# Side-chain changes in a minibinder for a LuxR-related regulator

The target was a LuxR C-terminal-related transcriptional regulator from Enterobacter.

Target sequence: MFLVITKDVFFLNALIHLLGKYEIIHITSVDQICNTRHKHAYVIVDSLNNNIFHTEIGKKIKTLAPAYAYVISPFAIKKCLGNTPTVFLDRDANIFEFIRTLERGYNFRNTAMLSFSHKQHQILTLIVQEVPGEDIAELLRISRKTFYSHKYNIMLLLKLRKMCDLVKLSIAQYLV

Starting binder sequence: SLKNPKQRYAQAYATLLFIQLKNRGYTLDEAIAEVEKAKEYFKREDPNVDYDKPFEIAKEQIKAYFAQ

The two are predicted to dock like this:
């Protein structure tokens, strides 16, 4: 059984054809996730314009504790679904490699894939929402100094001179 | 839906390729030309399978995606 969380119905249709021997449930709301009925499910999260990791859906998936999660994303996120074993798939990668990863349940280590800590991903999510840096530091209960240190390290990882240029990167579509 | 696993695989492959080409800025006609090359590869690798059908289904379904 696969729980598929996506806003892209064409991507969903491709997954239905690829995984046609499995039961597939399209999840659009937290109320569709049942801990007893879905306790052995695999989860696919398409994060394109669908950043659910800090939402009620993300919290519900952590509680469900699925056997595996596949996150469709051009970057990795440490502990994005708690302790659930998670593989990251770039939807723009080679299609054969994409399909093989779904079949095998493990990424063959794309060591070039950018990776964020859980904290860095929280900060990036809030920056893309245009939350002021002072409010981000307060929301995350960190000092302003600690926030600017994280911001600087994120800018180094992304090779940005200005954080406001984040929205020009293609990865920004995976943060909204 | 198609019963042959090879046809289902080809349909999924074609749909994913169309999506990638749209995201790279291809027009529908340009994407069709590229996807036709993939279909010819499938036909050469397994000539006893009707690969025209799954690729035509993917093309018909994707027209709405290119219209967005």
């Amino acid at each position: 059984m696969f729980l598929v969380i996506t806003k892209d119905v064409f991507f969903l249709n491709a997954l239905i054809h690829l995984l046609g021997k499995y039961e597939i449930i399209h999840i659009t709301s937290v109320d569709q996730i049942c801990n007893t009925r879905h306790k052995h499910a695999y989860v696919i999260v398409d994060s394109l314009n669908n950043n659910i990791f800090h939402t009620e859906i993300g919290k519900k998936i952590k509680t469900l504790a699925p056997a595996y999660a596949y996150v469709i994303s051009p970057f990795a996120i440490k502990k994005c679904l708690g302790n659930t074993p998670t593989v990251f798939l770039d939807r723009d990668a080679n299609i054969f490699e994409f399909i093989r990863t779904l079949e095998r349940g493990y990424n063959f280590r794309n060591t070039a894939m950018l990776s964020f800590s859980h904290k860095q991903h929280q900060i990036l999510t809030l920056i893309v929402q245009e939350v002021p840096g002072e409010d981000i530091a307060e929301l995350l209960r960190i000092s302003r100094k600690t926030f600017y240190s994280h911001k600087y390290n994120i800018m180094l990882l992304l090779k940005l001179r200005k954080m406001c240029d984040l929205v020009k990167l293609s990865i920004a579509q995976y943060l909204v | 839906s198609l019963k042959n696993p090879k046809q289902r695989y080809a349909q999924a492959y074609a749909t994913l390729l169309f999506i990638q080409l749209k995201n790279r800025g291809y027009t529908l006609d340009e994407a069709i030309a590229e996807v036709e090359k993939a279909k010819e590869y499938f036909k050469r690798e397994d000539p006893n399978v009707d690969y025209d059908k799954p690729f035509e289904i993917a093309k018909e379904q994707i027209k709405a995606y290119f219209a967005q």

Every structure and outcome described here came from computation, and none was measured at the bench.

## Round 1: Y13W+L16T

For the Y13W+L16T variant, predicted affinity fell steeply relative to the starting design, which remained the incumbent. On binder helix 1, Y13 had rested against target I95 and I99, while L16 had nestled among target F11, A14, I95, F98 and I99. The variant could not be placed reliably. Small, polar threonine may have suited that greasy patch poorly, or tryptophan may have crowded its edge.

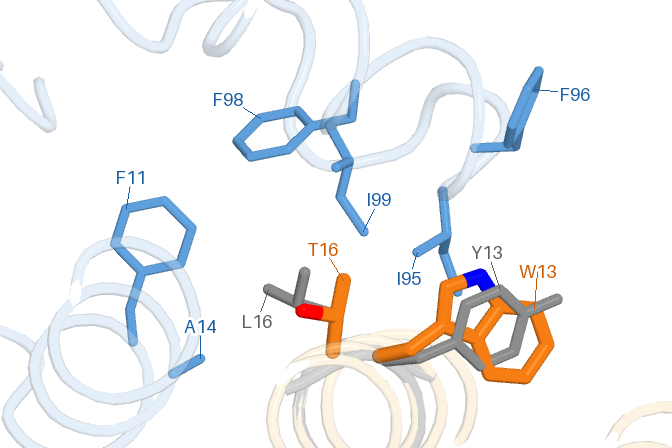
Y13W+L16T is overlaid on the earlier pose, with old side chains gray, new ones orange, and target residues including F11, I95 and I99 blue. In every panel, a dashed line is a polar contact in that particular model; a bond that most other predictions lack is treated as absent in the text.

## Round 2: L16I

Against the incumbent, L16I was predicted to make a poorer binder and was dropped. No dependable binding pose emerged. Isoleucine matches leucine in size and hydrophobicity but branches closer to the backbone, suggesting that the patch around target F11 and F98 was sensitive to shape.

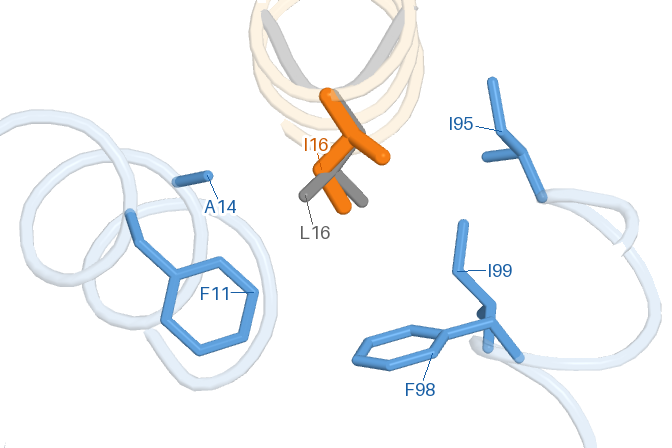
L16I is overlaid on the earlier pose among target F11, A14, I95, F98 and I99.

## Round 3: T15A+Y65N

T15A+Y65N sent computed affinity far down, and the incumbent stayed. Binder T15 had touched target A14, and Y65, on helix 3, had leaned against target F10. Both replacements offered less packing surface, a plausible cause, although the variant's placement was too uncertain to reveal its contacts.

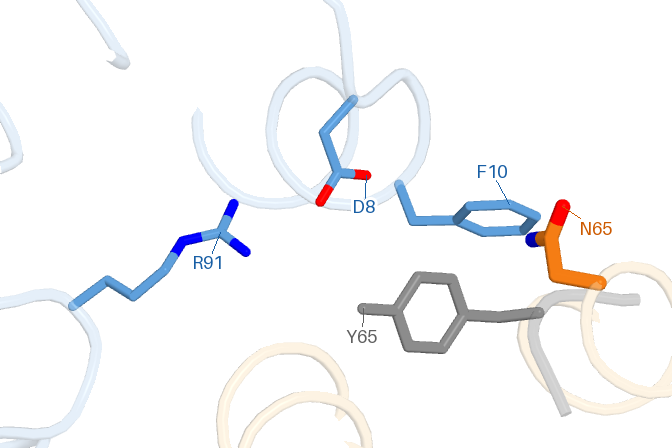
Y65N is overlaid on the earlier pose beside target D8, F10 and R91.

## Round 4: N23R+I62A

When N23R+I62A went into the binder, predicted affinity rose sharply, and the variant became the incumbent. On helix 1, N23 had only grazed target R91, whereas R23 formed a salt bridge with target D92. On helix 3, A62 kept the contact that isoleucine had made with target F10.

Binder T15 and F18 now also reached target F10, while binder A64 lost it, and binder A12 gained target A14. Either the charge pair or a closer fit around the smaller alanine could have helped, and this round alone could not separate them.

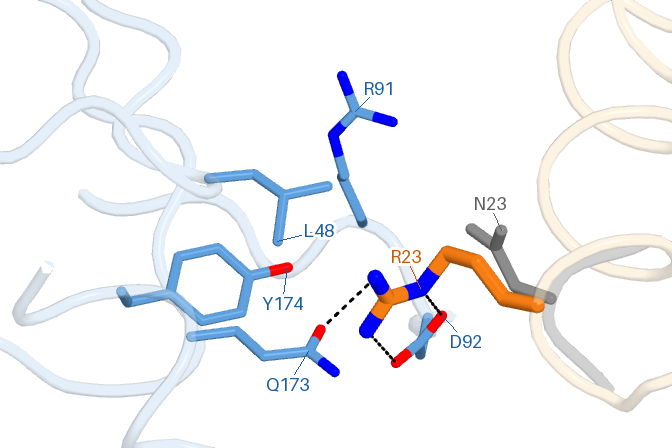
N23R is shown with nearby target residues, including L48, R91 and D92.

## Round 5: R23N

The R23N variant was predicted to bind better still and took over as incumbent. The salt bridge to target D92 disappeared, and the restored asparagine found no lasting partner, so the contacts did not explain the gain. Exposed salt bridges often repay little of the cost of shedding water and immobilizing a long side chain.

This reversal left I62A as the only difference from the start, so the earlier gain belonged to the alanine, probably because it let the binder settle around target F10.

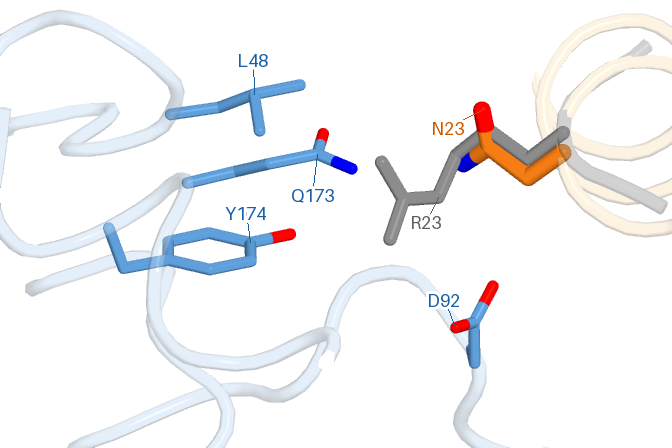
R23N is shown with target L48, D92, Q173 and Y174.

## Round 6: L17A

For the L17A variant, modelled affinity stayed roughly level, and the incumbent kept its leucine. On helix 1, L17 had lain against target I95, which alanine scarcely reached, while binder F42 picked up target F96. Either the leucine contributed little or the new contact made up for it.

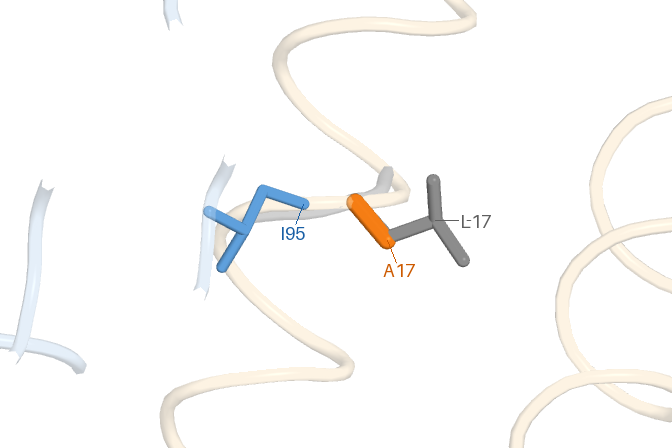
L17A is shown beside target I95.

## Round 7: F18Y+N23R

F18Y+N23R was predicted to leave a much poorer binder than the incumbent and was discarded. On helix 1, Y18 met target F10 as phenylalanine had. R23, replacing an unengaged asparagine, lay against target L48 and near the like charge of target R91. Binder R8 lost target H17, and binder A62 lost target F10.

Arginine had already proved unfavorable here, even with a salt bridge. The larger drop suggested an added cost from the tyrosine hydroxyl, perhaps through a shifted fit that brought the positive charges together.

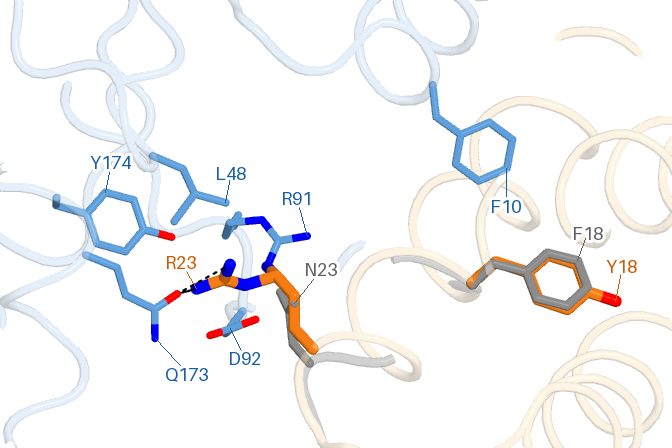
F18Y+N23R is shown with target residues including F10, L48 and R91.

## Round 8: Y13E+L17I

Y13E+L17I registered a steep fall in computed affinity and was not kept. Binder Y13 had covered target I95, F96 and I99, with L17 also touching target I95, but the variant had no trustworthy pose. Since position 17 had tolerated alanine, the likelier culprit was glutamate, which brought a charge to a nonpolar surface.

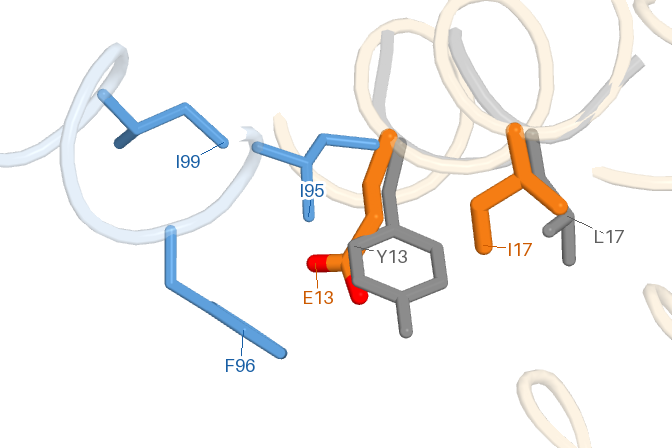
Y13E+L17I is shown with target I95, F96 and I99.

## Round 9: Y65I

With Y65I in the binder, predicted affinity dropped sharply, so tyrosine stayed. Its ring had packed against target F10, and with isoleucine the binding geometry became uncertain. Hydrophobicity alone was apparently insufficient at this helix 3 position, which may have needed the reach and flat face of an aromatic ring. That reading also fitted the earlier variant containing Y65N.

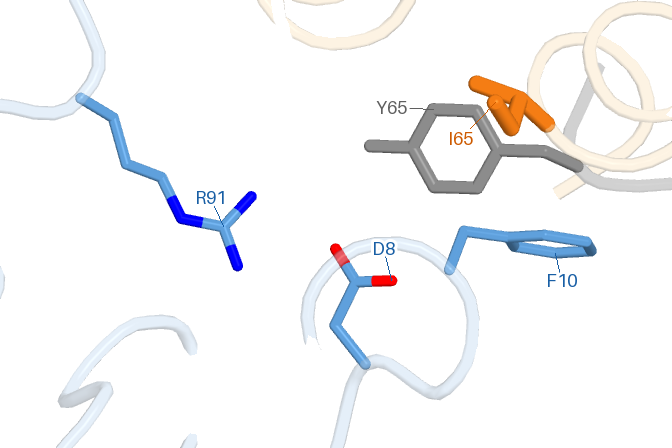
Y65I is shown with target D8, F10 and R91.

## Round 10: Q11V

The Q11V variant was expected to bind better and became the incumbent. On helix 1, glutamine had both packed against target H17 and hydrogen-bonded to it, whereas valine kept only the packing. A hydrogen bond that competes with water can be worth little, and a compact, less flexible side chain may have covered the histidine at lower cost.

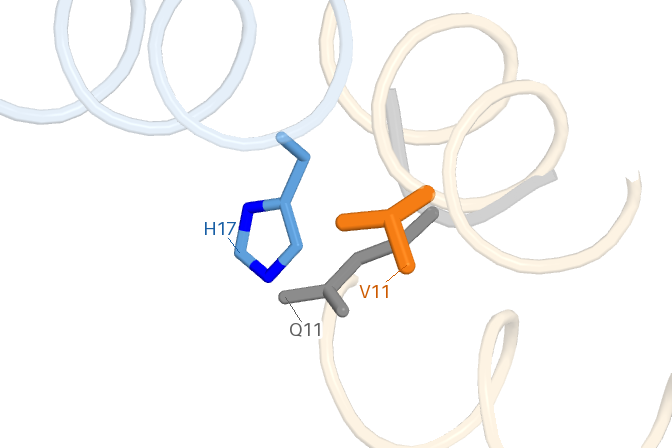
Q11V is shown beside target H17.

## Round 11: Y9Q+A62M

In the prediction, Y9Q+A62M rendered the binder far less sticky toward the target, and neither change was kept. On helix 1, Y9 had spanned target F96 and I99, but glutamine retained only I99. M62 still touched target F10, yet binder T15, F18 and Q61 all lost it.

New contacts from binder Y41 and F42 to target F96, and from binder A64 to target F10, did not compensate. Methionine may have undone the close fit that alanine allowed, though losing the tyrosine ring could also have mattered.

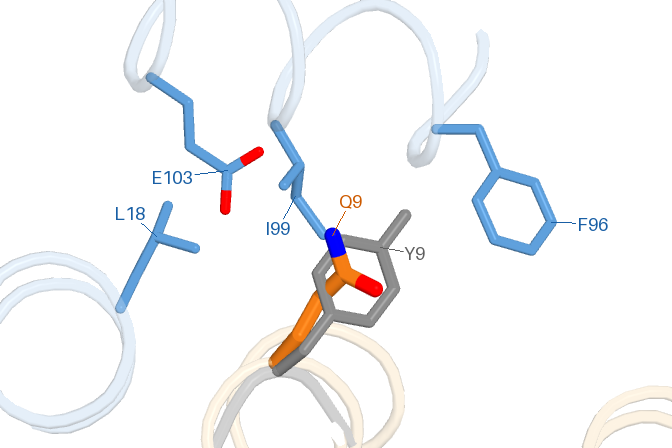
Y9Q is shown with target L18, F96, I99 and E103.

## Round 12: A62V

The A62V variant was predicted to bind far worse, so alanine remained. Valine only brushed target F10, and binder T15, F18 and Q61 again lost their hold on that ring. Together with the isoleucine and methionine results, this suggested that position 62 needed to be small so that other residues could close in.

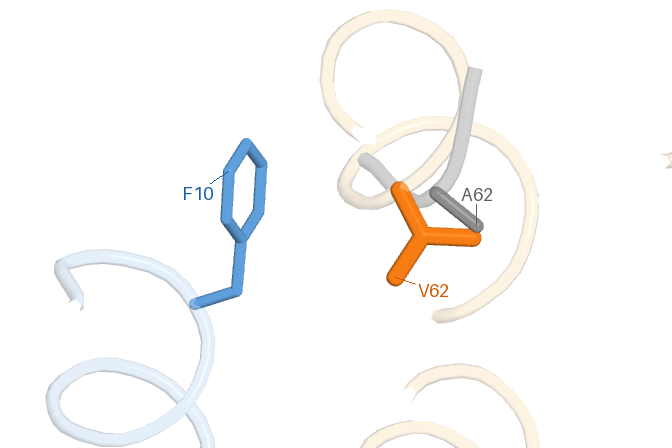
A62V is shown beside target F10.

## Round 13: Y13I

For the Y13I variant, computed affinity fell far below that of the incumbent, which stood. Isoleucine kept tyrosine's contacts with target I95 and I99 and added target F96. Meanwhile, binder Y9 left target I99 for target L18 and E103, hydrogen-bonding to the latter. These contacts did not readily explain so large a loss, although a broad ring may have covered the patch better and kept Y9 in place.

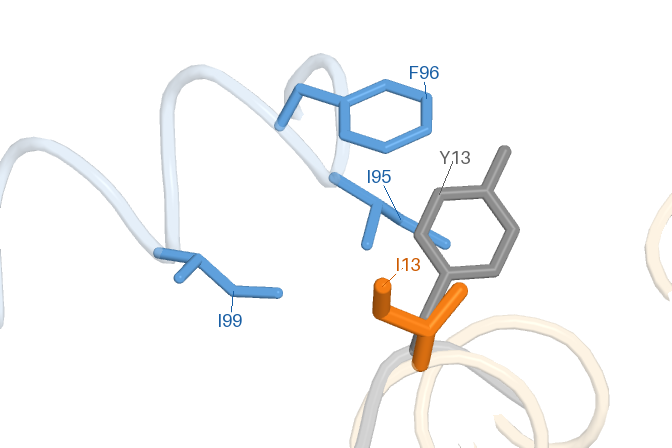
Y13I is shown with target I95, F96 and I99.

## Round 14: A12D+L16Y

Against the incumbent, A12D+L16Y was predicted to give a much weaker binder and was set aside. On helix 1, A12 had sat against target A14 and L18, and L16 against target F11, I95, F98 and I99. The variant found no convincing placement. A charge in the first spot and a bulky ring in the second could each have disrupted close nonpolar packing.

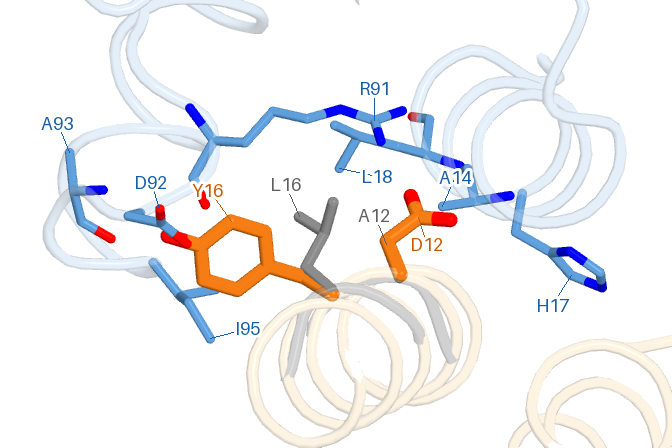
A12D+L16Y is overlaid on the earlier pose near target residues including A14, L18 and I95.

## Round 15: A12S

A12S moved predicted affinity down and was not carried forward. Serine still packed against target A14 and hydrogen-bonded to the backbone of target A14 and L18, but gave up alanine's packing against the latter. Binder Q61 also gained target N13. The new bonds probably failed to repay the cost of taking a hydroxyl out of water, consistent with a preference for a nonpolar residue here.

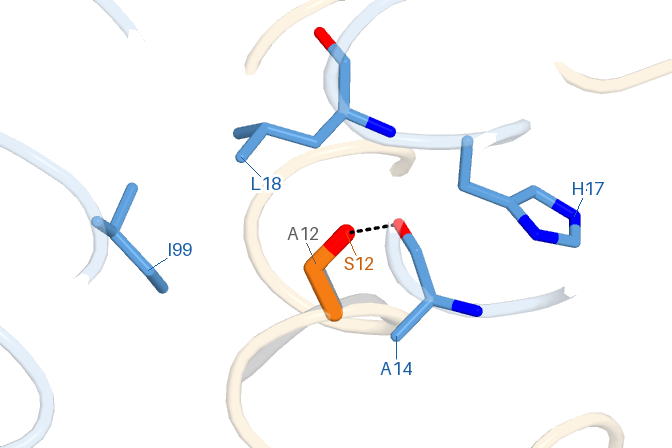
A12S is shown with target A14, H17, L18 and I99.

## Round 16: Y9F+Q61N

When Y9F+Q61N was introduced, modelled affinity fell, and the incumbent held. F9 preserved the contacts with target F96 and I99, and N61, on helix 3, preserved the one with target F10. Only binder A12's contact with target A14 disappeared. The missing hydroxyl or the shorter amide side chain might have altered the fit, but the contacts did not show which.

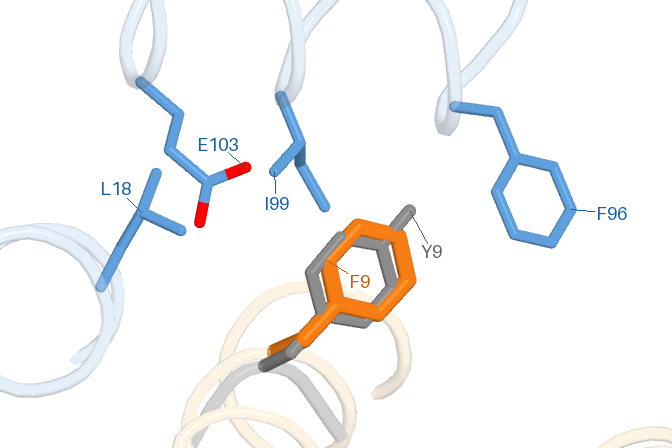
Y9F is shown with target L18, F96, I99 and E103.

## Round 17: I19Y+Q20W

I19Y+Q20W left the binder with a far weaker predicted grip and was rejected. On helix 1, I19 had packed against target F10 and F11. Q20 had hydrogen-bonded to the backbone of target R91 and A93 while touching target D92 and I95.

Y19 kept isoleucine's partners, added target D8 and L48, and hydrogen-bonded to target D46. W20 lay against target L89, D90 and I95 without the backbone bonds. Elsewhere, binder Y9 and N23 gained contacts while R8, A12 and Q61 lost some. The larger rings seemed to trade well-matched interactions for a poorer fit, though neither was tested alone.

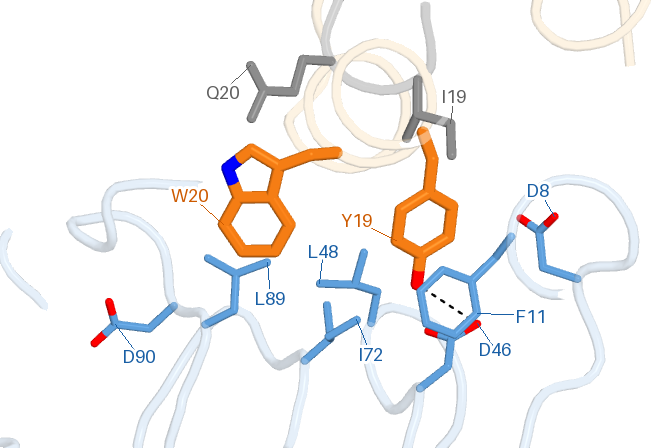
I19Y+Q20W is shown with target residues including F11, D46, L89 and D90.

## Round 18: L16K+L17V

The L16K+L17V variant was expected to bind far worse and did not replace the incumbent. Both binder leucines had touched target I95, with L16 also meeting target F11, F98 and I99. No reliable pose was obtained. Burying lysine's charge in that hydrophobic patch was the more plausible problem, though valine could have contributed.

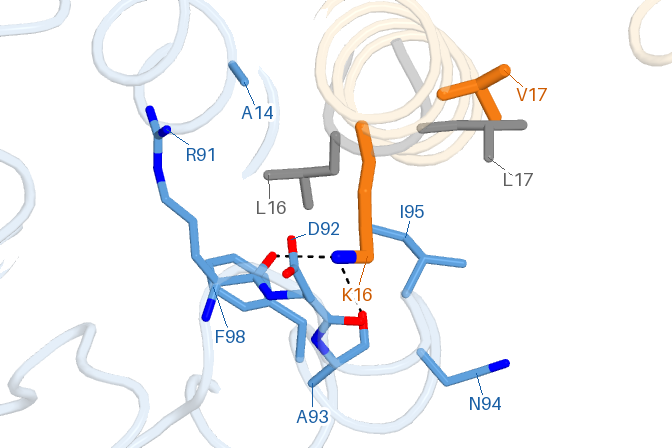
L16K+L17V is overlaid on the earlier pose near target residues including A14, I95 and F98.

## The best design and the target's preferences

The best design carried Q11V+I62A. Its interface was modelled with confidence, and it was predicted to bind far better than the start.

Final sequence: SLKNPKQRYAVAYATLLFIQLKNRGYTLDEAIAEVEKAKEYFKREDPNVDYDKPFEIAKEQAKAYFAQ

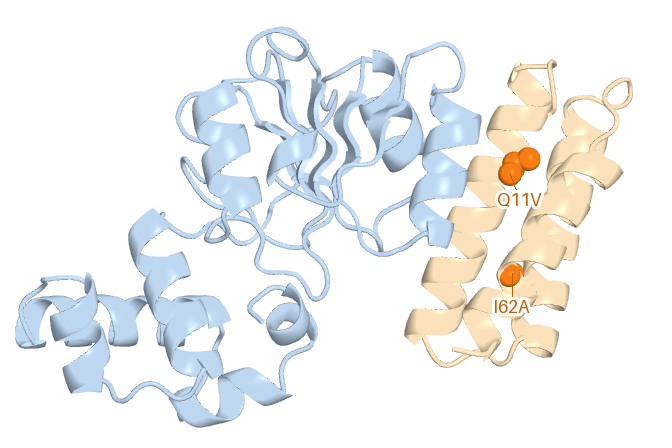
The whole final complex is shown with the target pale blue, the binder pale orange, and the Q11V+I62A side chains as orange spheres.

The predictions favored a closely fitted, largely nonpolar interface. On binder helix 1, that meant leucine at 16 against target F11, I95, F98 and I99, with tyrosines at 9 and 13 over the adjoining surface. Alanine suited position 12, next to target A14 and L18, and valine was preferred to glutamine at 11, against target H17. Binder Q20 supplied hydrogen bonds to the target backbone that appeared worth keeping, while position 17 tolerated alanine.

Around target F10, the predictions favored an aromatic ring at binder position 65 and a very small side chain at 62, apparently leaving room for binder T15, F18, I19 and Q61 to pack. They disfavored extra bulk at 62, isoleucine at 13, 16 or 65, arginine at 23 and serine at 12. Variants with charges at 12, 13 or 16, or large rings at both 19 and 20, also fared badly, although those changes were only tried in pairs. Overall, the predictions rewarded a snug shape more than added hydrogen bonds or salt bridges.